The target is the putative Se/S carrier protein-like domain-containing protein from Anaerosphaera.

Target sequence (possibly a single domain): MLSYYLFTFESSNKAMAAKTATKNIEDMRIIPLIPEISAGCGLALKYSGRELEEVVKVLKNKNVEFEEVYSVGEDRVIERVRDDLFR

Starting nanobody, numbered sequentially along the chain: QVQLVETGGGLVQAGGSLRLSCAASGNISSIGTMGWFRQAPGKQRELVAAIARSGKPVYADSVKGRFTISRDNTKGSVYLQMNSLKPEDTAVYYCAALLRLGPGRWRWYWGRGTQVTVSS

The predicted pose of the binder on its target:
Amino acid sequence: MLSYYLFTFESSNKAMAAKTATKNIEDMRIIPLIPEISAGCGLALKYSGRELEEVVKVLKNKNVEFEEVYSVGEDRVIERVRDDLFR
Amino acid sequence: QVQLVETGGGLVQAGGSLRLSCAASGNISSIGTMGWFRQAPGKQRELVAAIARSGKPVYADSVKGRFTISRDNTKGSVYLQMNSLKPEDTAVYYCAALLRLGPGRWRWYWGRGTQVTVSS
């Protein structure tokens, strides 16, 4: 499995807004989200690039809300990214 | 530490049906979501369907309306009913279990897989 990030959202509308807001960023895809990872909607935004902070800045500048960010490693471990990277 | 054993794979004609079964053993209490991945030759392993302990399912777009996932939490089993099979569904299907490692941390474990071959 590739190493990547997942953004979660409270609603499908917010997930689609995030995809639109990041349309000029490479390596962005909407994918299904496993229900136990988020209580929100069943969609996530997958980012396969290396510039997480830049993606977060774009979303914040366009007032697109997201719930959490997870990292997914090559060892199949899914882990929440600590919030201090976004403050 | 879970062991996952898949059954139900085989050869079927296009348009046919198969039902996959998977039994988990070992540390079943740590399993959250169960599901199925598949891998065709030369392709990456992809999620087919998953189902939470609550029974809430999720499906890959390519199988929605044709495949149905279900589980038995008491037995630690998960099932995949595959209808209207297409040659593109040909792959090794892996039973999968998502184990909680801690707060906000999980890992997928996979079985050995079962071959599904759909002939035209």

Every structure and binding outcome here is a computational prediction, not a measurement.

## Design 1: Position 53

What does R to T at position 53, in the nanobody's CDR2, do?

Result: Predicted binding is essentially unchanged. The arginine only grazes target E36, while threonine hydrogen-bonds to it through both backbone and side chain. The extra bonds bring no clear benefit, and the starting sequence remains the working design.

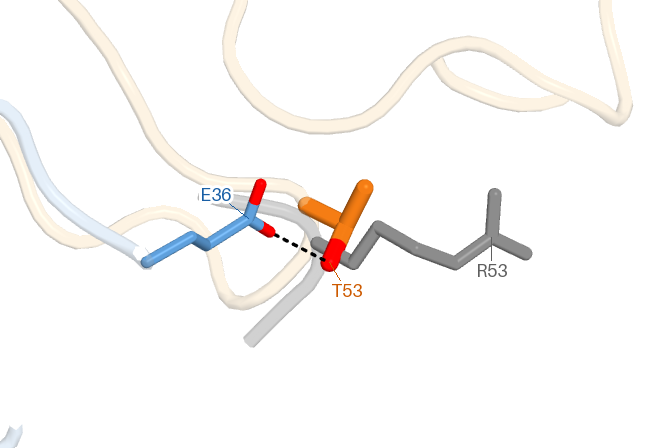
R to T at position 53 beside target E36, with the old side chain gray, the new one orange and target residues blue. Only one of the repeated predictions is pictured each time, with dashes for its possible hydrogen bonds; the text counts only contacts that most of the models share.

## Design 2: Position 101

How does L to Y at position 101, in CDR3, fare?

Result: It scores below the working design. L101 rests against target V77, a natural pairing of nonpolar side chains. Tyrosine is larger and more polar and may suit that spot less well, but no reliable binding arrangement emerges to confirm this.

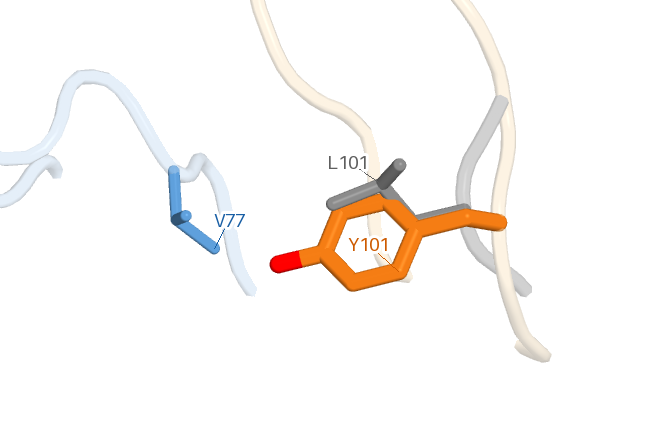
L to Y at position 101, with target V77.

## Design 3: Positions 50 and 105

What happens with A to E at position 50 and R to I at position 105?

Result: The pair is predicted to impair binding. In CDR3, R105 lies against target V77 and forms a salt bridge with target E79, while CDR2's A50 has no consistent contact. Isoleucine cannot make that bridge, but the new complex is uncertain and either substitution could be responsible.

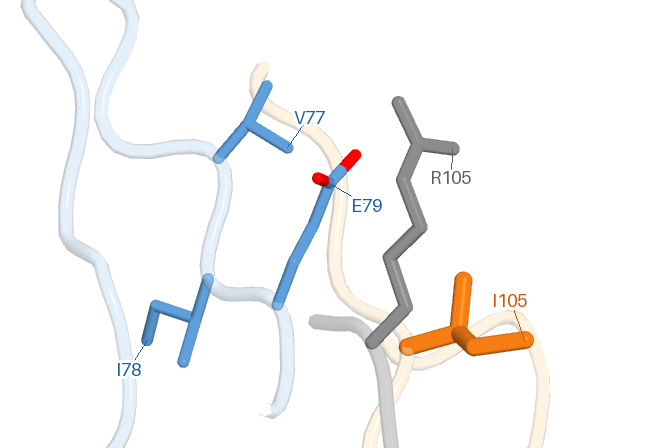
R to I at position 105, with target V77, I78 and E79.

## Design 4: Position 104

What comes of G to Q at position 104, in CDR3?

Result: Predicted binding is improved. Glycine offers only a backbone hydrogen bond to target R80. Glutamine keeps it, packs against R80 and hydrogen-bonds to target Y70, while binder W106 gains contact with target E36. A side chain here plausibly reaches surface that glycine leaves unused. Q104 joins the working design.

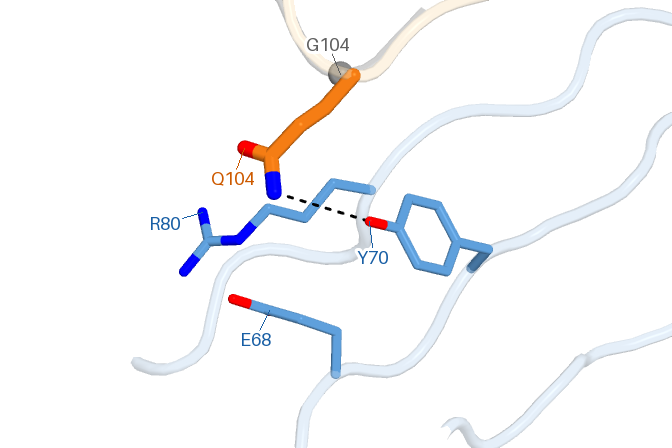
G to Q at position 104, with target E68, Y70 and R80.

## Design 5: Position 108

How does the interface respond to W to E at position 108, in CDR3?

Result: This scores above the working design. Tryptophan packs against target I34 and shares a backbone hydrogen bond with target R76. Glutamate keeps the bond, contacts target R76 and I78, and adds a salt bridge to R76, so charge pairing is a likely contributor.

Elsewhere, binder F37 settles against target P32 and I34, and binder T33 against target E36. Binder K56 and R107 lose their packing with target P35 and R76, respectively. E108 is carried forward.

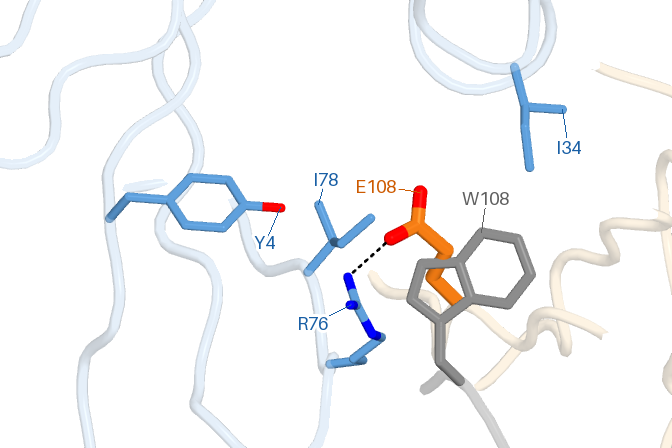
W to E at position 108, with target Y4, I34, R76 and I78.

## Design 6: Position 33

What does T to D at position 33, in CDR1, change?

Result: The design scores about level with the working design. Both residues touch target I34 and E36 and bond to E36 through their own backbone. Aspartate redirects the side-chain hydrogen bond to E36's backbone, and binder V58 gains contact with target P35. Placing two negative charges together may cancel any benefit. T33 stays.

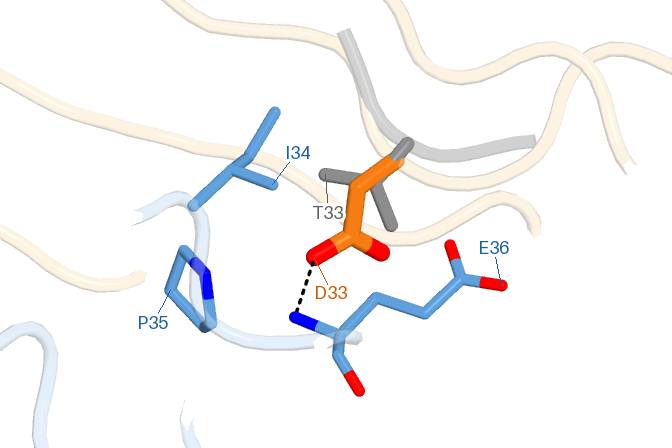
T to D at position 33, with target I34, P35 and E36.

## Design 7: Positions 32 and 108

What follows from G to K at position 32 together with E to W at position 108?

Result: Predicted binding is sharply reduced. G32, in CDR1, only brushes target E36, whereas restoring tryptophan gives up the salt bridge to target R76. That loss fits design 5, but the nanobody cannot be placed reliably, and the lysine may also contribute.

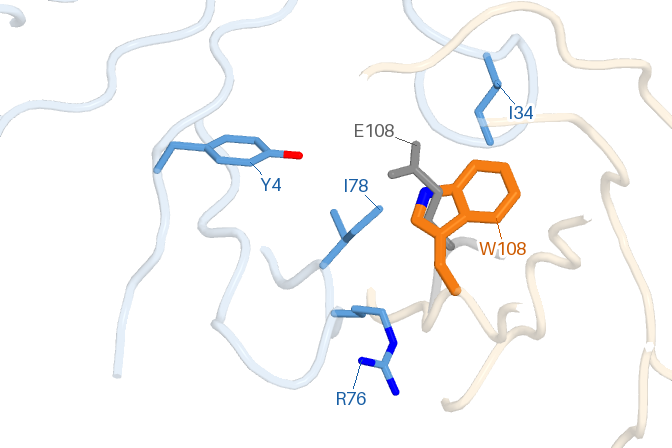
E to W at position 108, with target Y4, I34, R76 and I78.

## Design 8: Position 101

What is the effect of L to G at position 101?

Result: It scores far below the working design. The leucine's contact with target V77 disappears, glycine finds no lasting partner, and the nanobody docks differently. Since tyrosine also fares poorly, a medium-sized nonpolar side chain may be what holds this part of CDR3 in place.

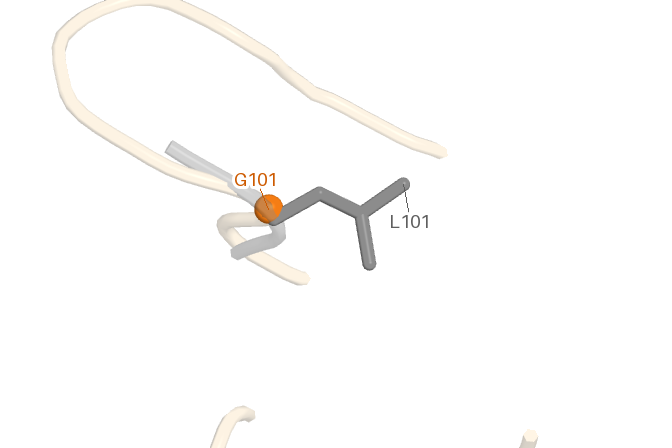
L to G at position 101, with the old binder laid onto the new pose.

## Design 9: Positions 105 and 107

How do R to L at position 105 and R to K at position 107 perform together?

Result: They are predicted to impair binding severely. Leucine still touches target V77 and E79 but loses the salt bridge. Lysine preserves R107's contact with V77 and its hydrogen bond to the backbone of target D75. Binder E108 also stops packing against target R76. The missing bridge is the likelier cause, though the pair does not isolate it.

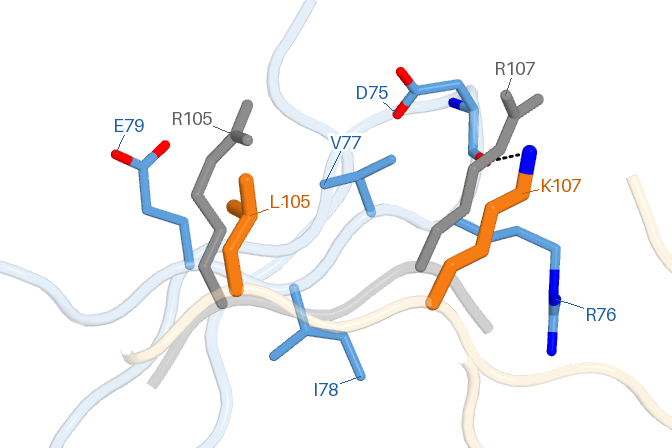
R to L at position 105 and R to K at position 107, with target D75 through E79.

## Design 10: Position 105

What about R to F at position 105 alone?

Result: Predicted binding is greatly reduced. Phenylalanine offers a broad nonpolar surface but no charge to pair with target E79. No trustworthy complex emerges, so whether the ring can replace arginine's packing is unknown.

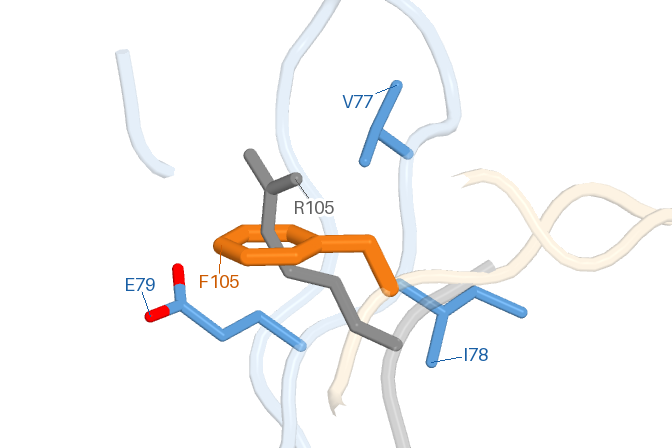
R to F at position 105, with target V77, I78 and E79.

## Design 11: Position 107

Where does R to Q at position 107 lead?

Result: Predicted binding is roughly unchanged. Like arginine, glutamine contacts target V77 and bonds to the backbone of target D75, suggesting that positive charge is dispensable here. Binder W110 loses contact with target R76 at no evident cost. The working design keeps R107.

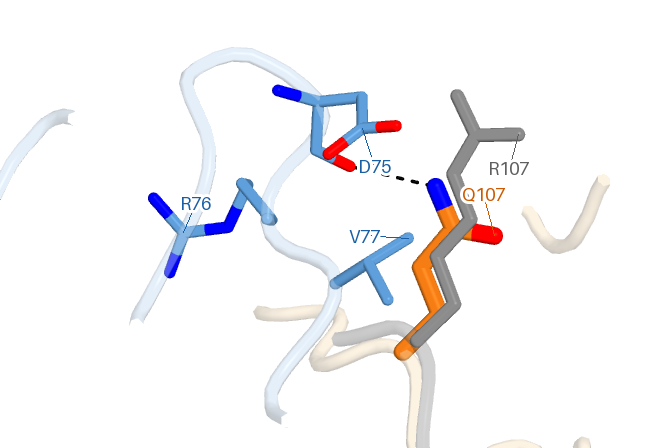
R to Q at position 107, with target D75, R76 and V77.

## Design 12: Position 105

How does R to T at position 105 compare?

Result: It scores below the working design. Short, neutral threonine only skims target V77, I78 and E79, giving up both packing and the salt bridge. The effect seems to spread along CDR3: Q104 loses its bond to target Y70, and E108 its packing against target R76.

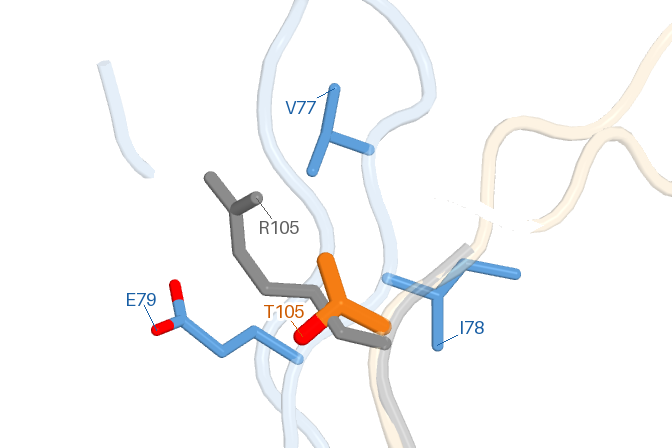
R to T at position 105, with target V77, I78 and E79.

## Design 13: Positions 100 and 105

What do R to S at position 100 and R to A at position 105 do?

Result: Together they score far below the working design. Two CDR3 salt bridges vanish, from R100 to target E36 and from R105 to target E79, and neither small replacement makes much contact. Binder Q104 loses its bond to target Y70, and binder W106 lets go of E36. New contacts from binder R107 to target R76 and binder E108 to target I34 apparently cannot compensate. R100's own share remains unresolved.

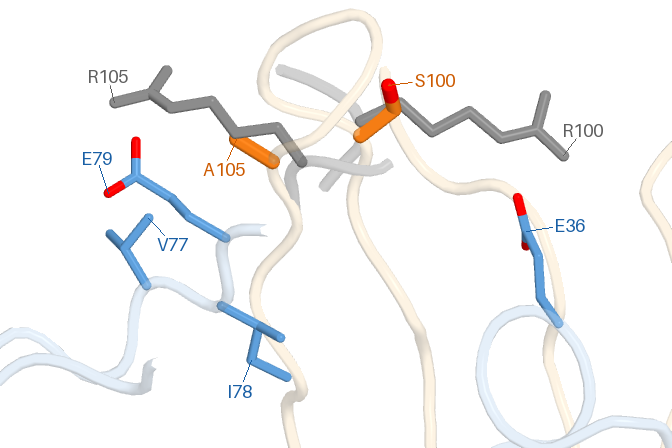
R to S at position 100 and R to A at position 105, with target E36, V77, I78 and E79.

## Design 14: Position 33

What happens with T to I at position 33?

Result: This substitution is predicted to impair binding strongly. Isoleucine keeps the packing against target I34 and E36 and the backbone bond, but lacks the hydroxyl that bonds to E36. With aspartate tolerated, the position appears to favor a small side chain capable of hydrogen bonding.

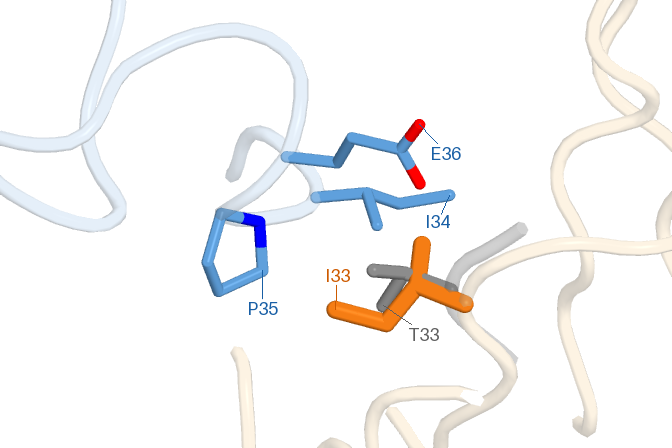
T to I at position 33, with target I34, P35 and E36.

## Design 15: Position 104

How does Q to Y at position 104 fare?

Result: It scores about the same as the working design. Tyrosine retains the backbone bond and packing with target R80 but drops the hydrogen bond to target Y70. Glutamine's advantage over glycine may therefore come mostly from packing. Q104 stays.

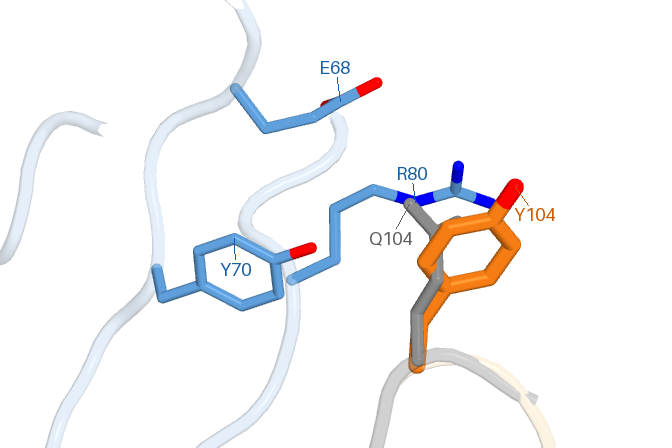
Q to Y at position 104, with target E68, Y70 and R80.

## Design 16: Position 105

What does R to I at position 105 do on its own?

Result: Predicted binding is reduced. Isoleucine touches target E79 but loses the salt bridge and the contact with target V77. This substitution could thus account for the decline in design 3, although the working design has changed since then.

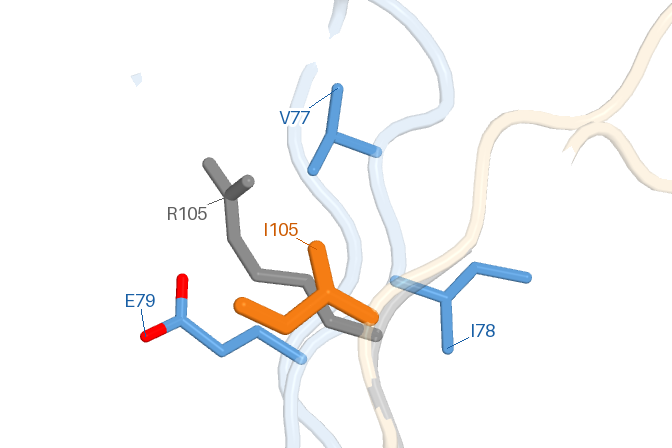
R to I at position 105, with target V77, I78 and E79.

## Design 17: Position 105

What comes of R to Y at position 105?

Result: The design scores far below the working design, with no dependable placement on the target. Tyrosine can donate a hydrogen bond, but that seems a poor substitute for arginine's flexible reach and charge beside target E79.

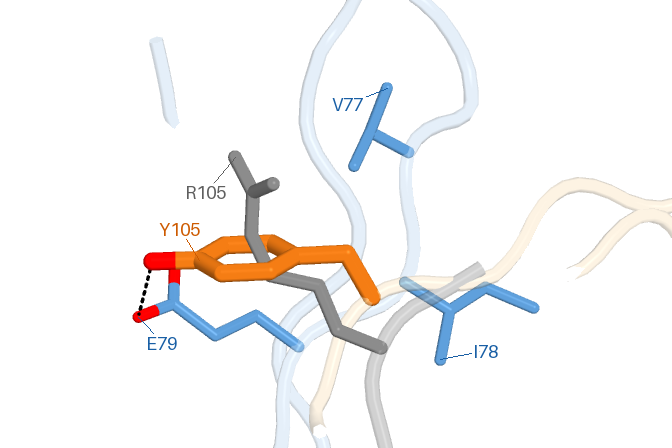
R to Y at position 105, with target V77, I78 and E79.

## Design 18: Positions 56 and 107

What is the effect of K to R at position 56 with R to I at position 107?

Result: The pair is predicted to improve binding. Neither residue at position 56, in CDR2, holds a consistent contact. I107 gives up the bond to target D75 and lies against target R76 and V77, perhaps benefiting from nonpolar packing and less positive charge near R76.

Binder Q44 gains contact with target I30, and binder E108 packs against target I34 and bonds to its backbone. Meanwhile, binder Q104 loses its bond to target Y70, and binder R105 and W106 their packing with target V77 and E36, respectively. Neither substitution can take sole credit, and both are kept.

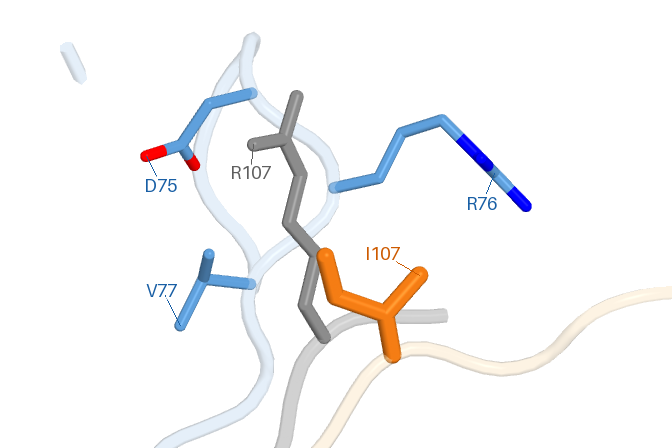
R to I at position 107, with target D75, R76 and V77.

## What the predictions favor

Design 18 is the best overall, carrying R56, Q104, I107 and E108. It scores far above the starting nanobody, with moderate confidence in its predicted interface.

Final sequence: QVQLVETGGGLVQAGGSLRLSCAASGNISSIGTMGWFRQAPGKQRELVAAIARSGRPVYADSVKGRFTISRDNTKGSVYLQMNSLKPEDTAVYYCAALLRLGPQRWIEYWGRGTQVTVSS

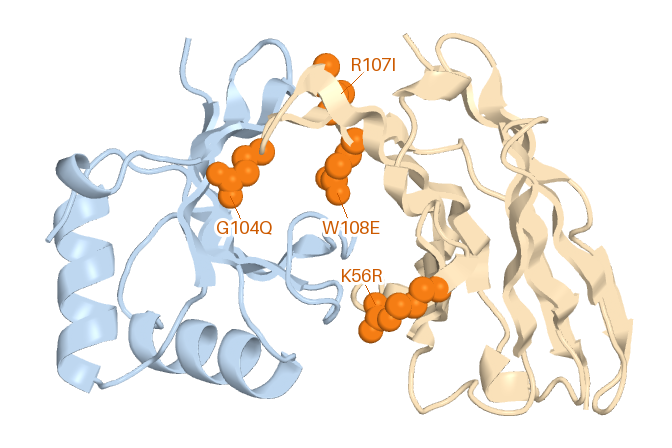
The final complex, with the target pale blue, the binder pale orange and side chains that differ from the start as orange spheres.

The predictions favor a CDR3 that runs along the target strand from R76 to R80. Binder W106 pairs with the backbone of target I78 and packs among target I37, Y70 and I78. Around it, complementary charges are preferred: arginine at binder position 105 for target E79, and glutamate at 108 near target R76, although the latter salt bridge is absent from the final model. Leucine suits position 101, and position 104 benefits from a side chain that can rest against target R80. Position 107 accepts neutral residues that keep contact with target V77.

The other main patch is target P32 through I37. Binder F37, L47 and L98 supply nonpolar packing there, while binder T33 and R100 meet target E36 with hydrogen bonds and a salt bridge.

The predictions argue against replacing binder R105 with a neutral residue, whether small, aliphatic or aromatic. They also disfavor glycine or tyrosine at position 101, and trading the small polar side chain at position 33 for isoleucine.